The target was the dual-action ribosomal maturation protein DarP from Gammaproteobacteria.

Target sequence: MEQEYNDDDYISKSERKRESDRLQELGEKLMSLKPDDLNRLPLSDRLRRAIDESRRISAHEARRRHAQFVGRVMREDSGDQVEQALEALDNPYRARWLMDWLDKLLALADVRDSESMIQEMLEQYPHGDRQHLRNLCRNVLQARVAEDAERAAKDKFKRERRKLSDYLNEMEKLLPLY

Starting minibinder sequence: VPEEELGGSGSRRYRRRRRRRRRIDSLLRRIKRYSYDYAFAAEDYRDGDGDEAEKAAEYMDEFAKELVRTIRRLAAV

Folding the sequences together gives this model.
Amino acid sequence: MEQEYNDDDYISKSERKRESDRLQELGEKLMSLKPDDLNRLPLSDRLRRAIDESRRISAHEARRRHAQFVGRVMREDSGDQVEQALEALDNPYRARWLMDWLDKLLALADVRDSESMIQEMLEQYPHGDRQHLRNLCRNVLQARVAEDAERAAKDKFKRERRKLSDYLNEMEKLLPLY
Amino acid sequence: VPEEELGGSGSRRYRRRRRRRRRIDSLLRRIKRYSYDYAFAAEDYRDGDGDEAEKAAEYMDEFAKELVRTIRRLAAV
């Protein structure tokens, strides 16, 4: 049953502190990213250089000050774009959406309903190849079998499902995160 | 209809309208995705144990904030 004092006379100061703390947090996150993840972000040249510079900084307090600088550069050069992309990198629920979409596709009674699902996928992944996605969907839907089907038919279904899921994951990896 | 719409000015107006439409489409896409993400996190909140539910609640809070921010940006386009 604790109350933290929030002095209303310092609301503007509190807001600036909160933004400064947020920028430091985002800067630290950018500095910790692996190269593959950094390559998915819409980094300005200045921001990229600032992140690269951080690799030569080891002292704890110097890294904190540099993280504040990285966060400021990010906000100045990109507004919210890089921040939103960072949220997507840490979002475990993106894979869930892809799995849910795949499960719904495989549950279709009428394969013609796959066209609207393909459209929905390409609205989320506009860089995707519509014809390739359509082919993969057709192949896995044609390969569906009952649980008591022969092993060879079940193995073919698994292969076609894997081809589709691999392409979905490829589209996710190549999605600009902004 | 201004004369600028019939020449080079028309091209600028067409490009502005296309950029605005792309902006709107991008924001709508984000709204849909955050809504799905929130729903999945809410399922984990409902079904998870203490630690899992608490982590899911943190994600729900994050997605709700992003959803509101995205909606406001759409209304301002």
């Amino acid at each position: 049953m604790e109350q933290e004092y929030n002095d209303d006379d310092y609301i503007s100061k509190s807001e600036r502190k909160r933004e400064s703390d947020r920028l430091q947090e985002l800067g630290e996150k950018l500095m910790s990213l692996k190269p593959d993840d950094l390559n998915r972000l819409p980094l300005s040249d200045r921001l990229r250089r600032a992140i690269d510079e951080s690799r030569r900084i080891s002292a704890h307090e110097a890294r904190r000050r540099h993280a504040q600088f990285v966060g400021r550069v990010m906000r100045e050069d990109s507004g919210d774009q890089v921040e939103q992309a960072l949220e997507a990198l840490d979002n475990p629920y993106r894979a869930r959406w892809l799995m849910d979409w795949l499960d719904k596709l495989l549950a279709l009674a009428d394969v013609r309903d796959s066209e609207s699902m393909i459209q929905e996928m390409l609205e989320q992944y506009p860089h995707g190849d519509r014809q390739h996605l359509r082919n993969l969907c057709r192949n896995v839907l044609q390969a569906r079998v009952a649980e008591d089907a022969e092993r060879a038919a079940k193995d073919k279904f698994k292969r076609e499902r894997r081809k589709l899921s691999d392409y979905l994951n490829e589209m996710e990896k190549l999605l600009p995160l902004y | 209809v201004p004369e600028e719409e019939l020449g080079g000015s028309g091209s600028r107006r067409y490009r502005r309208r296309r950029r605005r439409r792309r902006r709107i489409d991008s924001l709508l896409r984000r709204i849909k995705r955050y809504s799905y993400d929130y729903a999945f996190a809410a399922e984990d909140y409902r079904d998870g144990d203490g630690d899992e539910a608490e982590k899911a609640a943190e994600y729900m809070d994050e997605f709700a904030k992003e959803l509101v921010r995205t909606i406001r940006r759409l209304a301002a386009v």

All structures and binding effects described here were computed, not measured.

The first mutant, E43D/D44L, altered two acids on the binder's first helix. Both had formed salt bridges with target Arg96, and Asp44 had also rested against and hydrogen-bonded to target Tyr93. Predicted binding worsened greatly, and the binder could not be placed reliably. Shortening one acid and removing the other probably compromised the pairing with Arg96.

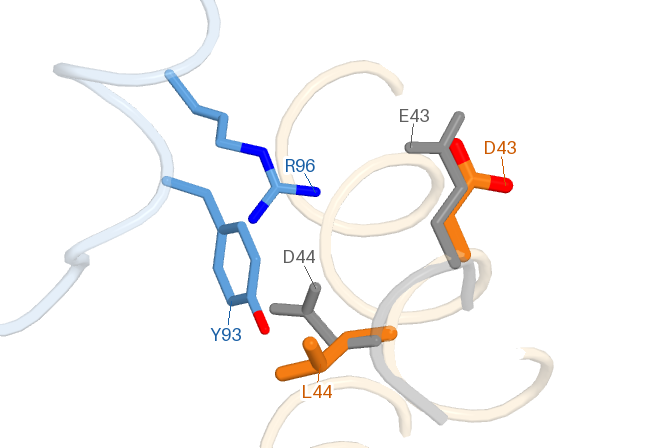
E43D/D44L overlaid on the earlier pose near target Tyr93 and Arg96, with old side chains gray, new ones orange and target residues blue. Each close-up shows one of several predicted models, with close polar atoms joined by dashes; the description keeps to bonds found in a majority of the models.

In Y36K/F40G, binder Tyr36 had touched target Trp97 and hydrogen-bonded to Glu120, while binder Phe40 had lain against target Tyr93, Arg96, Trp97 and Asp100. Grafting these substitutions onto the best design so far loosened its predicted grip. Lys36 kept the Trp97 contact and formed a salt bridge with Glu120, but Gly40 only grazed the target, and the salt bridge from binder Glu43 disappeared. The lost aromatic packing may have outweighed the new charge pair.

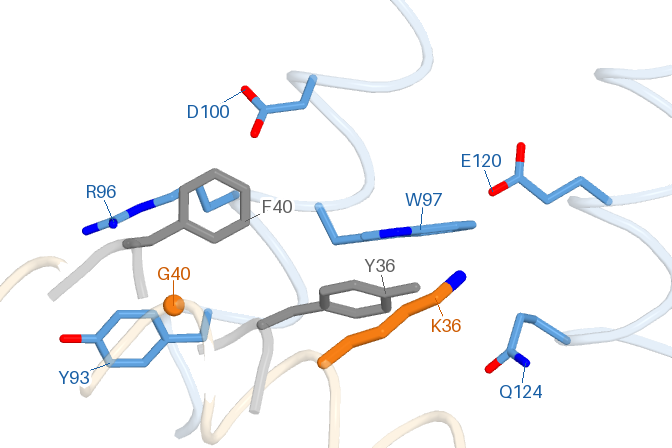
Y36K/F40G beside target Tyr93, Arg96, Trp97, Asp100 and Glu120.

The mutant R33A/A41S replaced binder Arg33, which had touched target Trp97 and hydrogen-bonded to Gln124 and Tyr125 while lying near the like-charged Arg94. Binder Ala41 had rested on target Tyr93. Predicted affinity fell far below that of the best design so far, and no dependable pose emerged. Losing the long side chain was a plausible cause, although the added serine hydroxyl could have contributed.

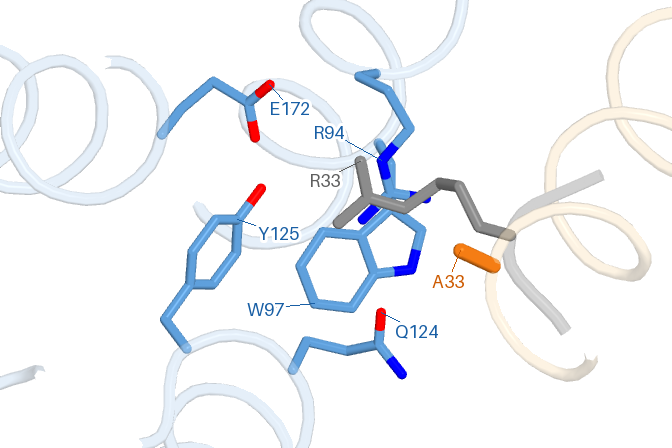
R33A among target Arg94, Trp97, Gln124 and Tyr125.

K32L/Y36R/Y59V spanned both binder helices. Lys32 had skimmed target Glu123 and Gln124, Tyr36 had engaged target Trp97 and Glu120, and Tyr59, on the second helix, had covered target Pro92 and Tyr93. The mutant was predicted to underperform the best design so far. In a shifted pose, Leu32 remained peripheral, Arg36 kept Trp97 but hydrogen-bonded to Gln124, and Val59 reached only Tyr93. Binder Arg33 also lost target Trp97 and Tyr125, suggesting a generally poorer fit.

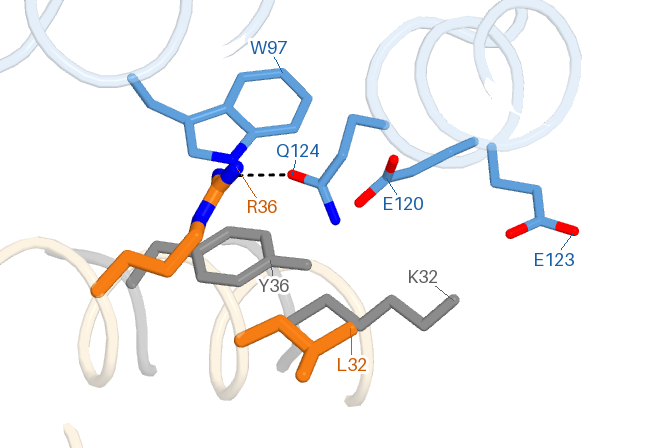
K32L/Y36R near target Trp97, Glu120, Glu123 and Gln124.

R33F/D44E/T70S changed the binder arginine that reached target Trp97, Gln124 and Tyr125, the aspartate that held target Tyr93 and Arg96, and a second-helix threonine that brushed target Gln84. Computed binding deteriorated sharply, leaving no trustworthy complex. A rigid ring may have fitted poorly at position 33, or the longer acid may have misaligned the bonds at position 44.

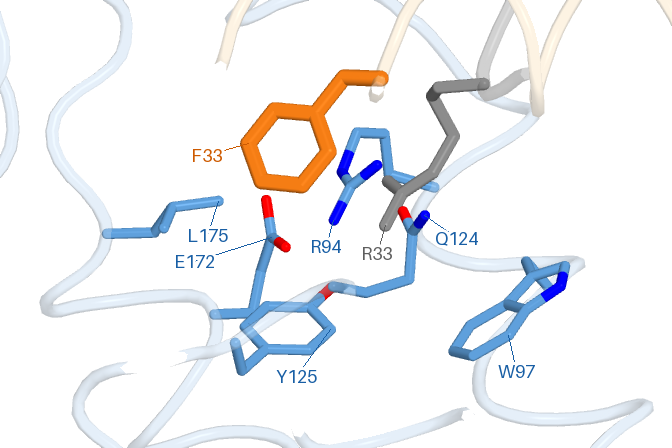
R33F beside target Arg94, Trp97, Gln124 and Tyr125.

D44W/R73E removed the same binder aspartate from target Tyr93 and Arg96, and reversed the charge of second-helix Arg73, a hydrogen-bond partner of target Gln84. Introducing the pair greatly weakened the modelled hold on DarP. The binder's position became uncertain, perhaps because bulky, neutral tryptophan could not replace the salt bridge, though the charge reversal was not tested separately.

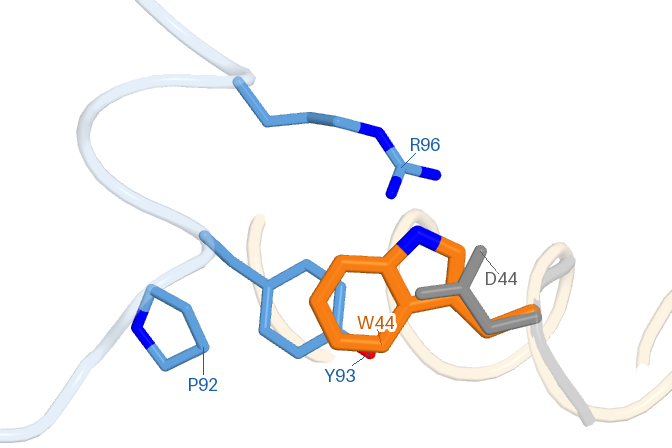
D44W superimposed on the earlier pose, with target Pro92, Tyr93 and Arg96.

In R30I/A41P, binder Arg30 had made only glancing contact with target Gln84 and Tyr178, whereas binder Ala41 had sat against target Tyr93. Relative to the best design so far, expected affinity was much lower, and no credible arrangement was found. Proline lacks the backbone amide hydrogen that helices rely on, so it may have distorted the first helix beside Tyr93.

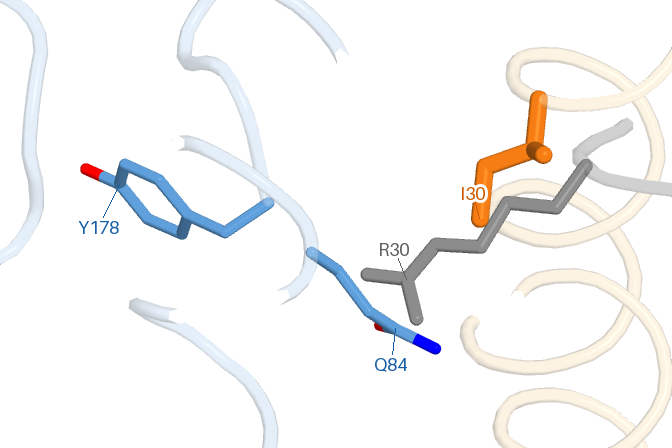
R30I overlaid on the earlier pose near target Gln84 and Tyr178.

F40Y/F63D/R73T affected binder Phe40, nestled among target Tyr93, Arg96, Trp97 and Asp100; second-helix Phe63, which leaned on target Asn91 and Tyr93; and binder Arg73, bonded to target Gln84. The prediction put this mutant far behind the best design so far, without a reliable pose. Placing a charge where Phe63 had packed was a likely penalty, so the result said little about tyrosine at position 40.

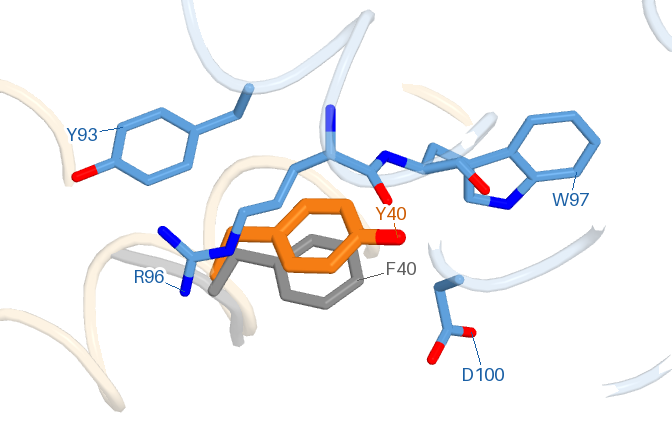
F40Y placed on the earlier pose among target Tyr93, Arg96, Trp97 and Asp100.

R33Y/Y59W put large aromatic groups where the binder's arginine had met target Trp97, Gln124 and Tyr125, and where its tyrosine had met target Pro92 and Tyr93. Binding was predicted to suffer severely. New contacts could not be assigned, but either ring might have been difficult to accommodate.

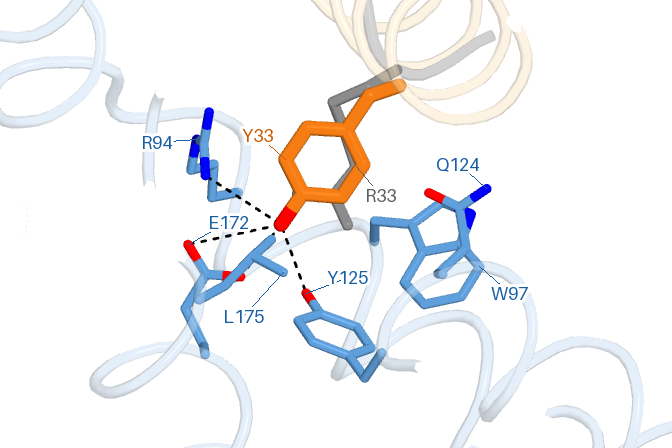
R33Y near target Arg94, Trp97, Gln124 and Tyr125.

R33S/F63G shortened that same binder arginine and deleted the ring that had lain against target Asn91 and Tyr93. Applied to the best design so far, these substitutions loosened the predicted grip drastically. No convincing complex resulted, plausibly because both helices lost packing and glycine made the second less stable.

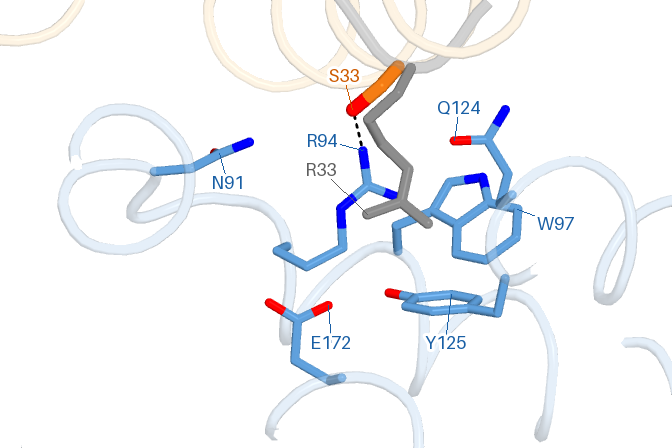
R33S with target Asn91, Arg94, Trp97, Gln124 and Tyr125.

K32R/F40M exchanged the binder lysine at the fringe of target Glu123 and Gln124, and the phenylalanine spanning target Tyr93, Arg96, Trp97 and Asp100. Computed affinity was lower than for the best design so far. Arg32 merely brushed Gln124, and Met40 retained only Tyr93 and Trp97. Binder Arg33, Tyr36 and Glu43 also lost interactions with target Trp97, Glu120 and Arg96, respectively. A flexible hydrophobic chain seemed an incomplete replacement for the broad ring.

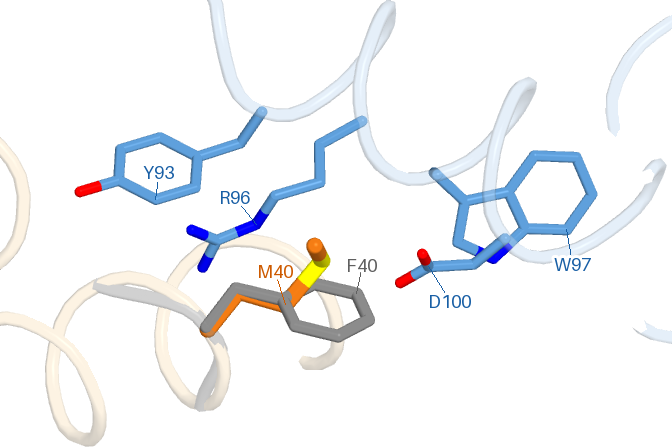
F40M near target Tyr93, Arg96, Trp97 and Asp100, with the old binder overlaid on the new pose.

D37T/E62Q neutralized two binder acids. First-helix Asp37 had hydrogen-bonded to target Asn91 and touched Tyr93, while second-helix Glu62 had pressed against the like-charged target Glu87. The mutant was predicted to outperform the best design so far, and both substitutions were carried forward. Thr37 lay against target Tyr93 and Arg94, and Gln62 made no lasting contact. Binder Arg30 and Glu66 gained salt bridges to target Asp80 and Arg22, respectively, although binder Arg33 lost target Trp97 and Tyr125. Relief of repulsion and packing by threonine could each have helped.

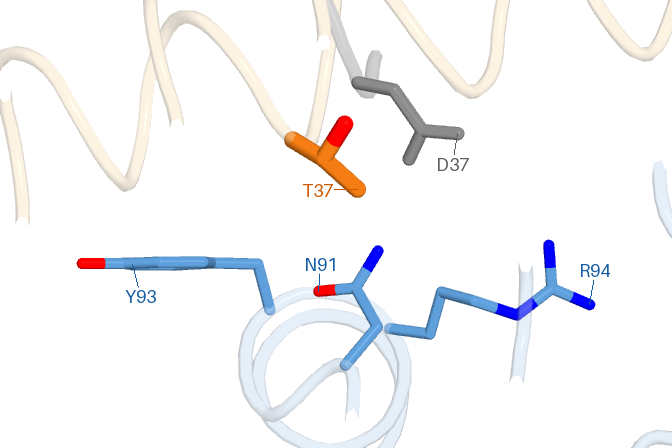
D37T beside target Asn91, Tyr93 and Arg94.

On this background, F40H/D44S/A56F altered the binder ring against target Tyr93, Arg96, Trp97 and Asp100, the acid bonded to Tyr93 and Arg96, and a second-helix alanine that grazed Tyr93. Modelled binding became far worse, and the pose was unresolved. The more polar histidine and uncharged serine probably held this patch less well, while the added phenylalanine may have crowded it.

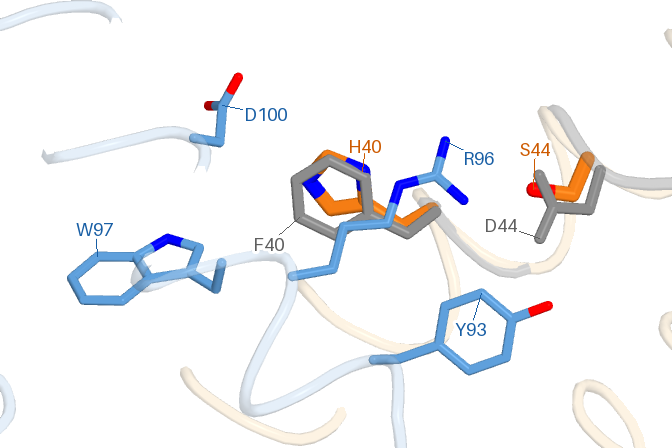
F40H/D44S superimposed on the earlier pose, with target Tyr93, Arg96, Trp97 and Asp100.

G8I/K32F/R33M lay wholly in the binder's first helix. Gly8 had made no persistent contact, Lys32 had scarcely reached target Glu123 and Gln124, and Arg33 now rested against the like-charged target Arg94. Adding these substitutions to the best design so far tightened its predicted grip, and all were retained. Phe32 and Met33 both packed against target Trp97 and Gln124, with Met33 also touching Arg94, while Ile8 stayed outside the interface. Binder Arg30 gained a salt bridge to target Glu83 but approached target Arg22. Hydrophobic cover for Trp97 and reduced repulsion probably contributed. Methionine may have offered reach that alanine and serine lacked, and flexibility that the aromatics lacked, although those mutants carried other changes too.

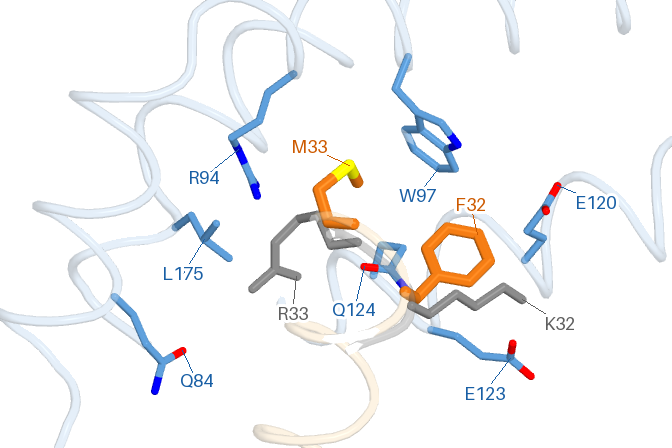
K32F/R33M among target Arg94, Trp97, Glu123 and Gln124.

In D44Y/F63G/R72E, binder Asp44 had held target Tyr93 and Arg96, binder Phe63 had covered target Asn91 and Tyr93, and second-helix Arg72 had sat near target Arg18. Predicted affinity dropped far below that of the best design so far. The pose shifted, Tyr44 kept only packing against Tyr93, and neither Gly63 nor Glu72 made steady contact. A new salt bridge from binder Glu52 to target Arg96 and the removal of a like-charge pair apparently could not offset these losses.

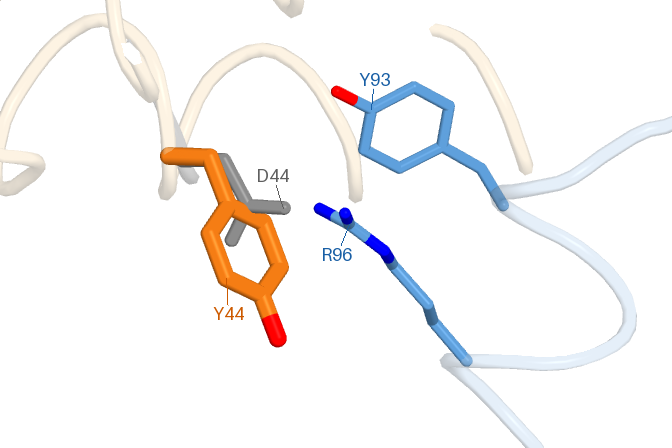
D44Y near target Tyr93 and Arg96, with the old binder overlaid on the new pose.

The best design overall carried G8I/K32F/R33M/D37T/E62Q and was predicted to bind far better than the starting design, with a confidently modelled interface.

Final sequence: VPEEELGISGSRRYRRRRRRRRRIDSLLRRIFMYSYTYAFAAEDYRDGDGDEAEKAAEYMDQFAKELVRTIRRLAAV

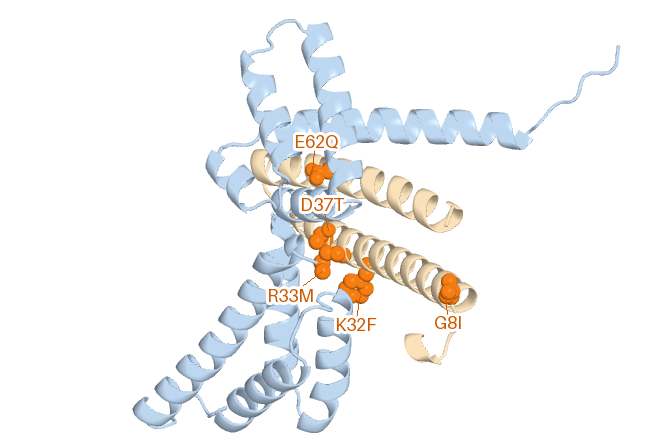
The final complex, with the target pale blue, the binder pale orange and the substituted side chains as orange spheres.

Taken together, the predictions favored a binder that covered target Tyr93 and Trp97. Binder Thr37, Ala41, Tyr59 and Phe63 surrounded the tyrosine, binder Phe32, Met33 and Tyr36 met the tryptophan, and binder Phe40 spanned both. The preferred side chains were thus aromatic at positions 32, 36, 40, 59 and 63, flexible and nonpolar at 33, and small and neutral at 37 and 41. Complementary charges flanked this core: binder Glu43 and Asp44 paired with target Arg96, and binder Arg30 and Arg73 with target Asp80 and Glu83. A neutral residue at binder position 62 avoided a like-charge contact with target Glu87.

The predictions disfavored mutants that replaced binder Phe40, Asp44 or Phe63, put a very small or aromatic residue at position 33, or introduced proline at position 41. Because every mutant combined substitutions, these preferences remained inferences about individual positions.